# Substitutions in a minibinder against a DUF3870 domain-containing protein

The starting design was a 69-residue minibinder whose two helices lay across the strands and neighboring loops of its target, a DUF3870 domain-containing protein from Micrococcales. All structures were computed, so every binding effect is a prediction rather than a measurement.

Target sequence: MPDSSGPPPAAGPTIFLTGEAKSPSNNPITTQWGLFFIGLVVDTETHVIRAADCTATLSLTVDFVRELLVGRSLLEDDALVESITDRYHGSSQRALAAAVRSAAAKYRDLAADPPDMTP

Starting binder: PSKAELERMMEEQLAKIRGNFRAAYAMLERFKGYGPSPGQIARERREIERWQVKVEAEIREYFEELMAQ

This is the structural model for those sequences.
């Protein structure tokens, strides 16, 4: 819940990334799901999600998604998905979990460095 | 289903998908001033736009193939 007035100060070492879920579909006629997106600002030193947003249509749903994600490590995506499964019972549950997994995978690829000092 | 029904179903799916993409672009706009640079937002937008082209083409191809039968 962003409750501060005025713009945030210049962020430290953060990155912005999106995660998405596609409807798994061998038949797009029968799919009730479209695409679902999340956007995350992540602190690259702590891996903690500092801001989150998503494409749910209800503002209460978006606020609840922020509550589930902000302050949590994106590297602990198993725990994030567990929280979604346990606490988020909306029709987008699977899509949100998949979008989080997508974002975590992107983050790991961006954060991955070659091992230093290897032969 | 008739060709007219298939066309109506296709347009319904395209409208739904376009709505999903509009929501994604609106989400990106909400991040302005909250950390991401304009370049970071533009990069993510370009990737999502490429997806939109692909998804819409896929939906059209599926229904056009059915209507040709």
């Amino acid at each position: 819940m962003p409750d501060s007035s005025g713009p945030p100060p210049a962020a430290g070492p953060t990155i912005f990334l999106t995660g998405e879920a596609k409807s798994p579909s061998n038949n797009p006629i029968t799919t009730q799901w479209g695409l679902f997106f999340i956007g995350l600002v992540v602190d690259t030193e702590t891996h903690v999600i500092r801001a989150a947003d998503c494409t749910a249509t209800l503002s209460l749903t978006v606020d609840f998604v922020r509550e589930l994600l902000v302050g949590r490590s994106l590297l602990e995506d198993d725990a994030l998905v567990e929280s979604i499964t346990d606490r988020y019972h909306g029709s987008s549950q699977r899509a949100l979990a998949a979008a989080v997994r997508s974002a975590a995978a992107k983050y790991r690829d961006l954060a991955a460095d070659p091992p230093d000092m290897t032969p | 289903p008739s060709k007219a029904e298939l066309e109506r179903m296709m347009e319904e799916q395209l409208a739904k998908i376009r709505g999903n993409f509009r929501a994604a672009y609106a989400m990106l706009e909400r991040f302005k001033g909250y950390g991401p640079s304009p370049g970071q937002i533009a990069r993510e937008r370009r990737e999502i736009e490429r997806w939109q082209v692909k998804v819409e083409a896929e939906i059209r191809e599926y229904f056009e193939e059915l209507m040709a039968q």

Binder L28, F31, P36, Q40, I41 and E44 surrounded target F16, while binder F21, A24, M27, I48 and W51 gathered around target F37. Binder R30 formed a salt bridge with target D53, and the end of helix 2 met the target loop around I29. Each variant was built on and compared with the best design so far, called the reference.

## 1. F21R+Q40V

Introducing F21R+Q40V was predicted to weaken binding greatly. Binder F21 in helix 1 had rested on target L35 and F37, and binder Q40 in helix 2 on target F16. The variant could not be placed reliably on the target. A charge against hydrophobic side chains was a plausible cause, although the substitutions were not separated.

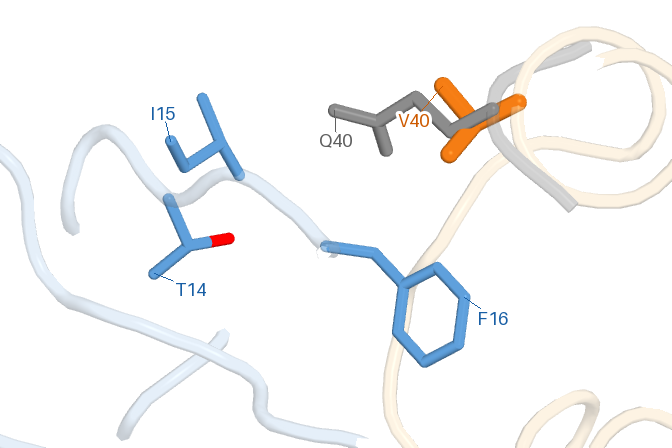
Binder Q40V near target T14, I15 and F16, with the old side chain gray, the new one orange and target residues blue. These views use one predicted model apiece and draw its polar contacts as dashes; some don't hold up in repeat predictions, and the text doesn't count them.

## 2. A24M+L66N

Placed in the reference, A24M+L66N shifted predicted binding very unfavorably. Binder A24 in helix 1 had touched target F37. Methionine also reached target L35 and T55, but binder M27 lost its own contact with T55, suggesting crowding. Binder L66 had only grazed target I29, and asparagine made no lasting contact, though it may have destabilized helix 2.

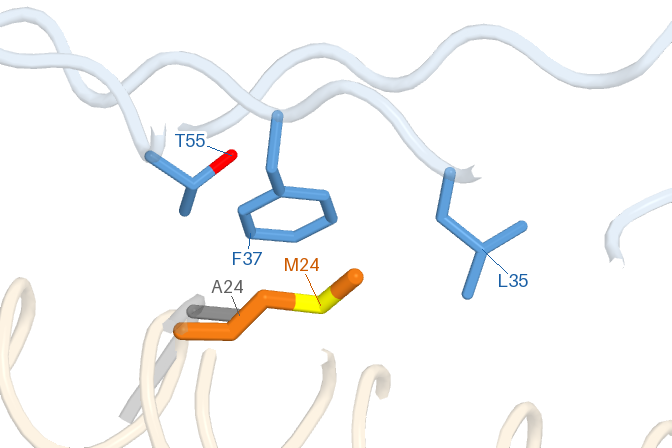
Binder A24M beside target L35, F37 and T55.

## 3. Y62H

Y62H appeared beneficial to modeled binding, and the variant became the reference. In helix 2, tyrosine had hydrogen-bonded to target N27 and lain against P28 and I29. Histidine instead bonded to the target's I29 backbone and met W33. Binder Q13 also gained target T30, and binder Y34 gained target P2 and D3. The smaller polar ring may have fitted the target loop better.

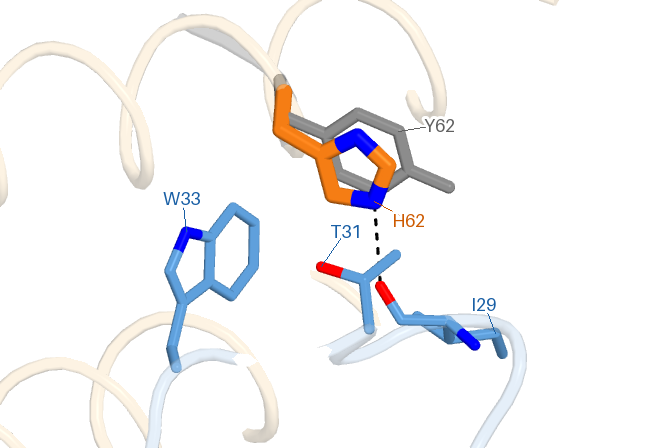
Binder Y62H with target I29, T31 and W33, the old binder superimposed on the new pose.

## 4. F31S+E44M

The F31S+E44M variant's predicted grip was much looser than the reference's. Binder F31 had covered target P2, F16, G39, V41 and D53, whereas serine kept only F16. Methionine at binder position 44 still touched target F16 and L17, but lost glutamate's hydrogen bonds to T18 and salt bridge with K106. Reduced burial, lost polar pairing or both could explain the decline.

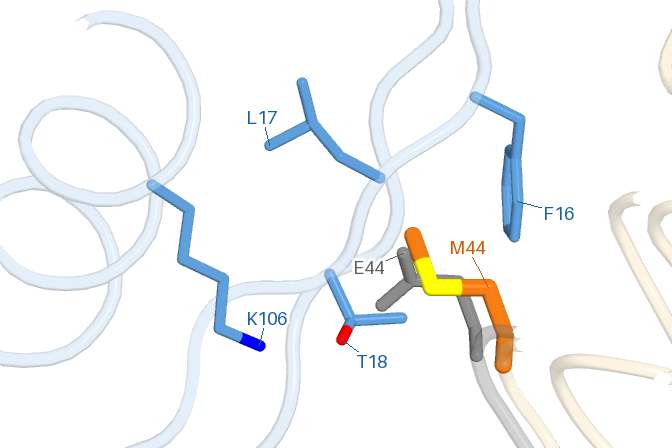
Binder E44M beside target F16, L17, T18 and K106.

## 5. Q40E+W51L

Relative to the reference, Q40E+W51L made the computed interaction stronger, and both substitutions were kept. Binder position 40 stayed against target F16, left M117, and moved its hydrogen bond from the backbone of target T14 to that of F16. Leucine at binder position 51 retained target E20 and F37 but gave up L35. The new bond or the smaller side chain may have seated helix 2 better on the strands.

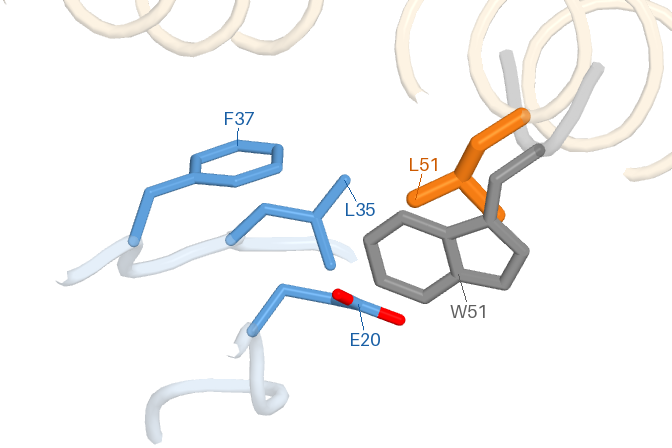
Binder W51L beside target E20, L35 and F37.

## 6. M27H+I59M

The sequence containing M27H+I59M was predicted to bind far more loosely. Binder M27 had spanned target F37, I38, G39, D53, C54 and T55, while binder I59 had touched target W33. No dependable bound arrangement emerged. A rigid, polar histidine may have suited methionine's site poorly, but I59M could also have contributed.

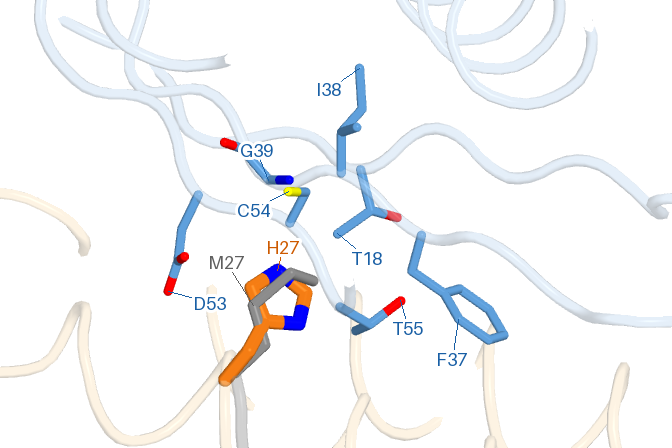
Binder M27H among target F37, I38, G39, D53, C54 and T55.

## 7. A24L+L66E

With A24L+L66E introduced, predicted binding weakened sharply. Leucine kept alanine's contact with target F37 and added T55, while binder M27 lost both. Binder E40 also lost its bond to the target F16 backbone, and binder E66 found no steady partner. Crowding at position 24 again seemed likely, although position 66 had again changed alongside it.

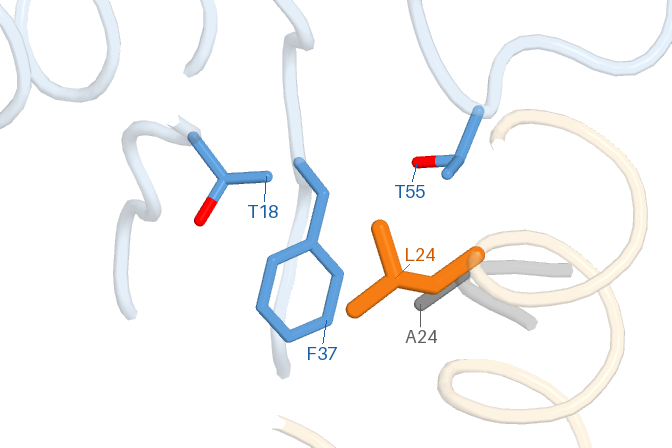
Binder A24L beside target T18, F37 and T55.

## 8. I17A

I17A left predicted binding about where it was and was not retained. In helix 1, isoleucine had touched target W33, G34 and L35. Alanine lost these contacts, and binder N20 lost its bond to the target L35 backbone. Gains elsewhere may have compensated: binder V55 and F63 met target W33, and binder E47 paired with target K106.

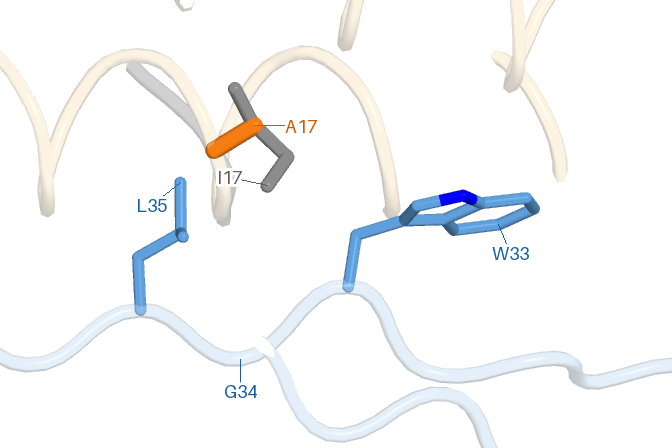
Binder I17A near target W33, G34 and L35.

## 9. N20F

N20F appeared inconsequential for modeled binding, so the reference stood. Phenylalanine lay against target G34 and L35 but could not reproduce asparagine's hydrogen bond to the L35 backbone. Binder E47 gained target K106, while binder H62 lost target I29 and W33. The gains and losses apparently balanced.

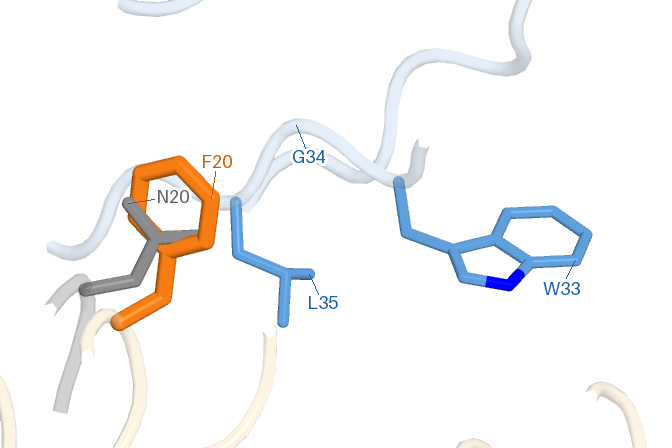
Binder N20F beside target W33, G34 and L35.

## 10. M27L+G33K

The M27L+G33K variant's predicted grip was about as tight as before, and neither substitution was kept. Leucine preserved all of methionine's target contacts except G39, suggesting that a similarly sized hydrophobic residue could serve. Position 33 in the binder loop had no persistent target contact as either glycine or lysine.

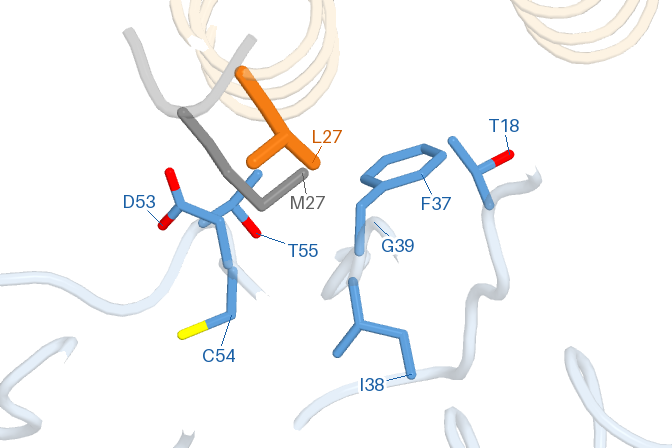
Binder M27L among target F37, I38, G39, D53, C54 and T55.

## 11. Q13E

Q13E made the computed interaction neither appreciably stronger nor weaker and was set aside. Both side chains touched target T30 from helix 1, although binder F63 lost target I29. The added charge formed no salt bridge, consistent with its lack of effect.

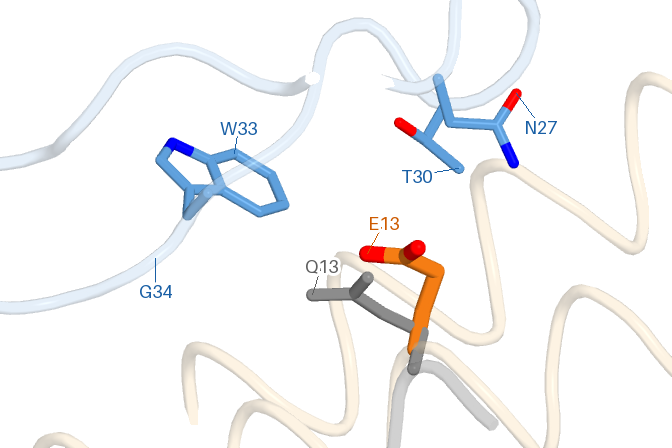
Binder Q13E near target N27, T30, W33 and G34.

## 12. A24K+E44Y

The sequence containing A24K+E44Y was predicted to bind much more loosely, and its placement was uncertain. Lysine put a long, charged chain where binder A24 had met target F37. Tyrosine removed the carboxylate that had engaged target T18 and K106. Either change could have disrupted the interface.

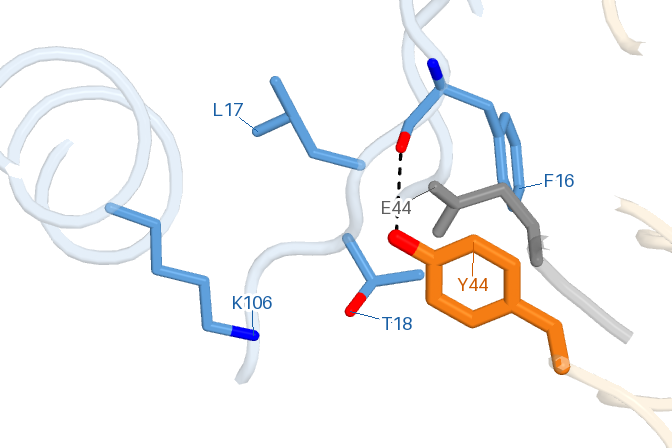
Binder E44Y near target F16, L17, T18 and K106.

## 13. E40V

When E40V was introduced, predicted binding stayed about the same, and glutamate was retained. Valine still touched target F16 but lost the backbone hydrogen bond, while other contacts shifted, including a new one between binder K16 and target W33. The bond therefore seemed dispensable. Tolerance of valine also pointed toward F21R as the main liability in variant 1, albeit in a different background.

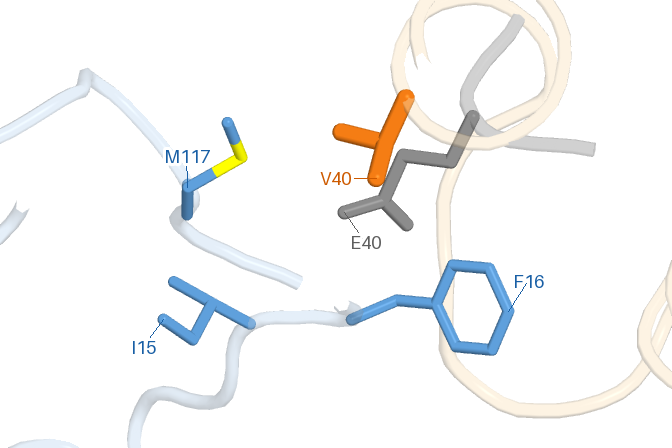
Binder E40V near target I15, F16 and M117.

## 14. Q13L

Placed in the reference, Q13L left modeled binding essentially unchanged and was not carried forward. Leucine kept target T30 and added W33, but binder H62 and F63 lost their contacts with target I29. Those losses may have offset the extra hydrophobic packing.

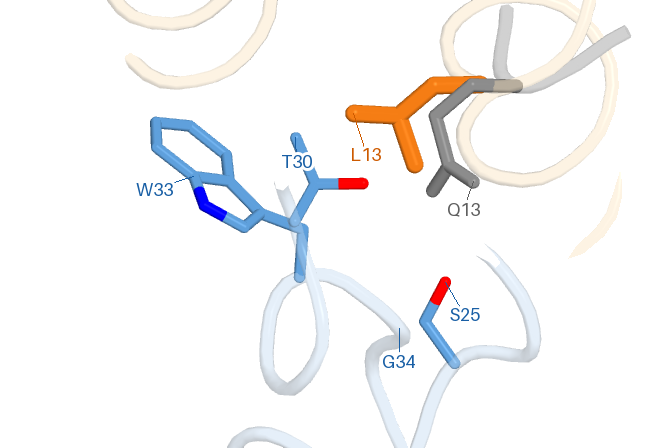
Binder Q13L near target S25, T30, W33 and G34.

## 15. M27V

M27V appeared highly detrimental to predicted binding. Valine held target D53, C54 and T55 but lost F37, I38 and G39. Unlike methionine or leucine, it was probably too short to bridge the two target strands.

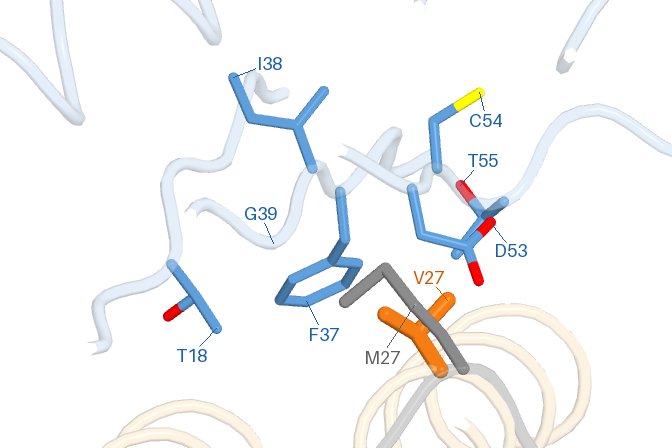
Binder M27V with target F37, I38, G39, D53, C54 and T55.

## 16. E12Q+N20Q

The E12Q+N20Q variant's predicted grip was tighter than before, and both substitutions were kept. Binder Q20 preserved asparagine's packing and backbone hydrogen bond at target L35 and added G34. Binder K16 gained a bond to the target W33 backbone and binder E47 paired with target K106, while binder H62 and F63 lost target I29. Glutamine's longer reach may have helped. Binder position 12 made no steady contact in either form, but an indirect contribution remained possible.

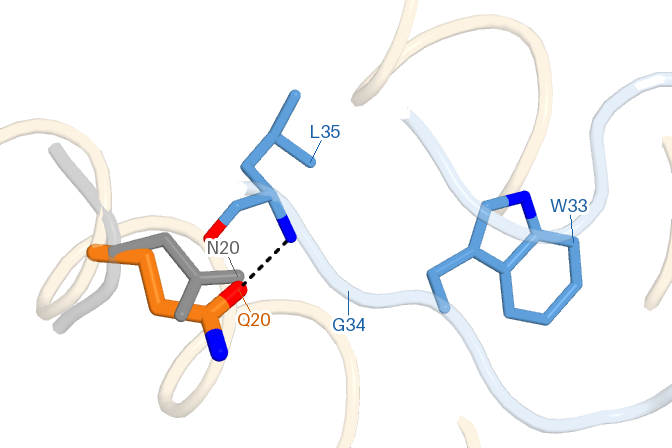
Binder N20Q beside target W33, G34 and L35.

## Final design and interface preferences

The best design carried E12Q+N20Q+Q40E+W51L+Y62H. It was predicted to bind far better than the starting design, with a confidently modeled interface.

Final binder: PSKAELERMMEQQLAKIRGQFRAAYAMLERFKGYGPSPGEIARERREIERLQVKVEAEIREHFEELMAQ

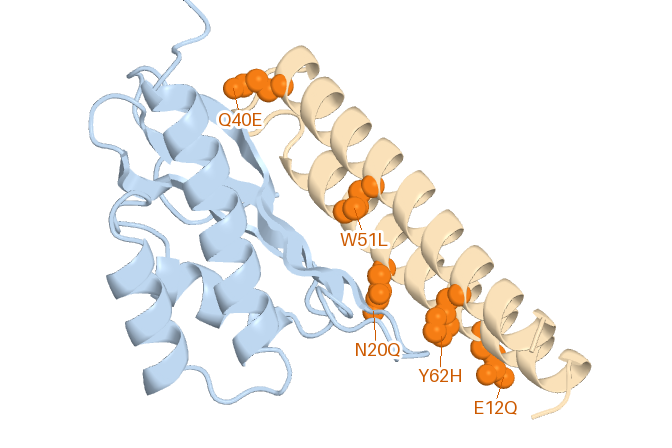
The final complex, with the target pale blue, the binder pale orange and side chains that differ from the start as orange spheres.

The predictions favored hydrophobic coverage of target F16 and F37, supplied by binder F21, A24, M27, L28, F31, P36, I41, I48 and L51. The clearest preference was at binder position 27, where methionine or leucine reached from target F37 to T55. Alanine was favored at neighboring position 24, although larger residues were tested only in paired substitutions.

Around this core, the favored design paired binder R30 with target D53, binder E44 with target T18 and K106, and binder Q20 with the target L35 backbone. Histidine was preferred to tyrosine at binder position 62, beside target W33. Binder positions 13, 17 and 40 tolerated the single substitutions tried.

The predictions argued against shortening binder position 27 to valine. With less certainty about individual causes, they also disfavored histidine there, charge at 21, bulk at 24, and loss of the aromatic ring at 31 or the carboxylate at 44.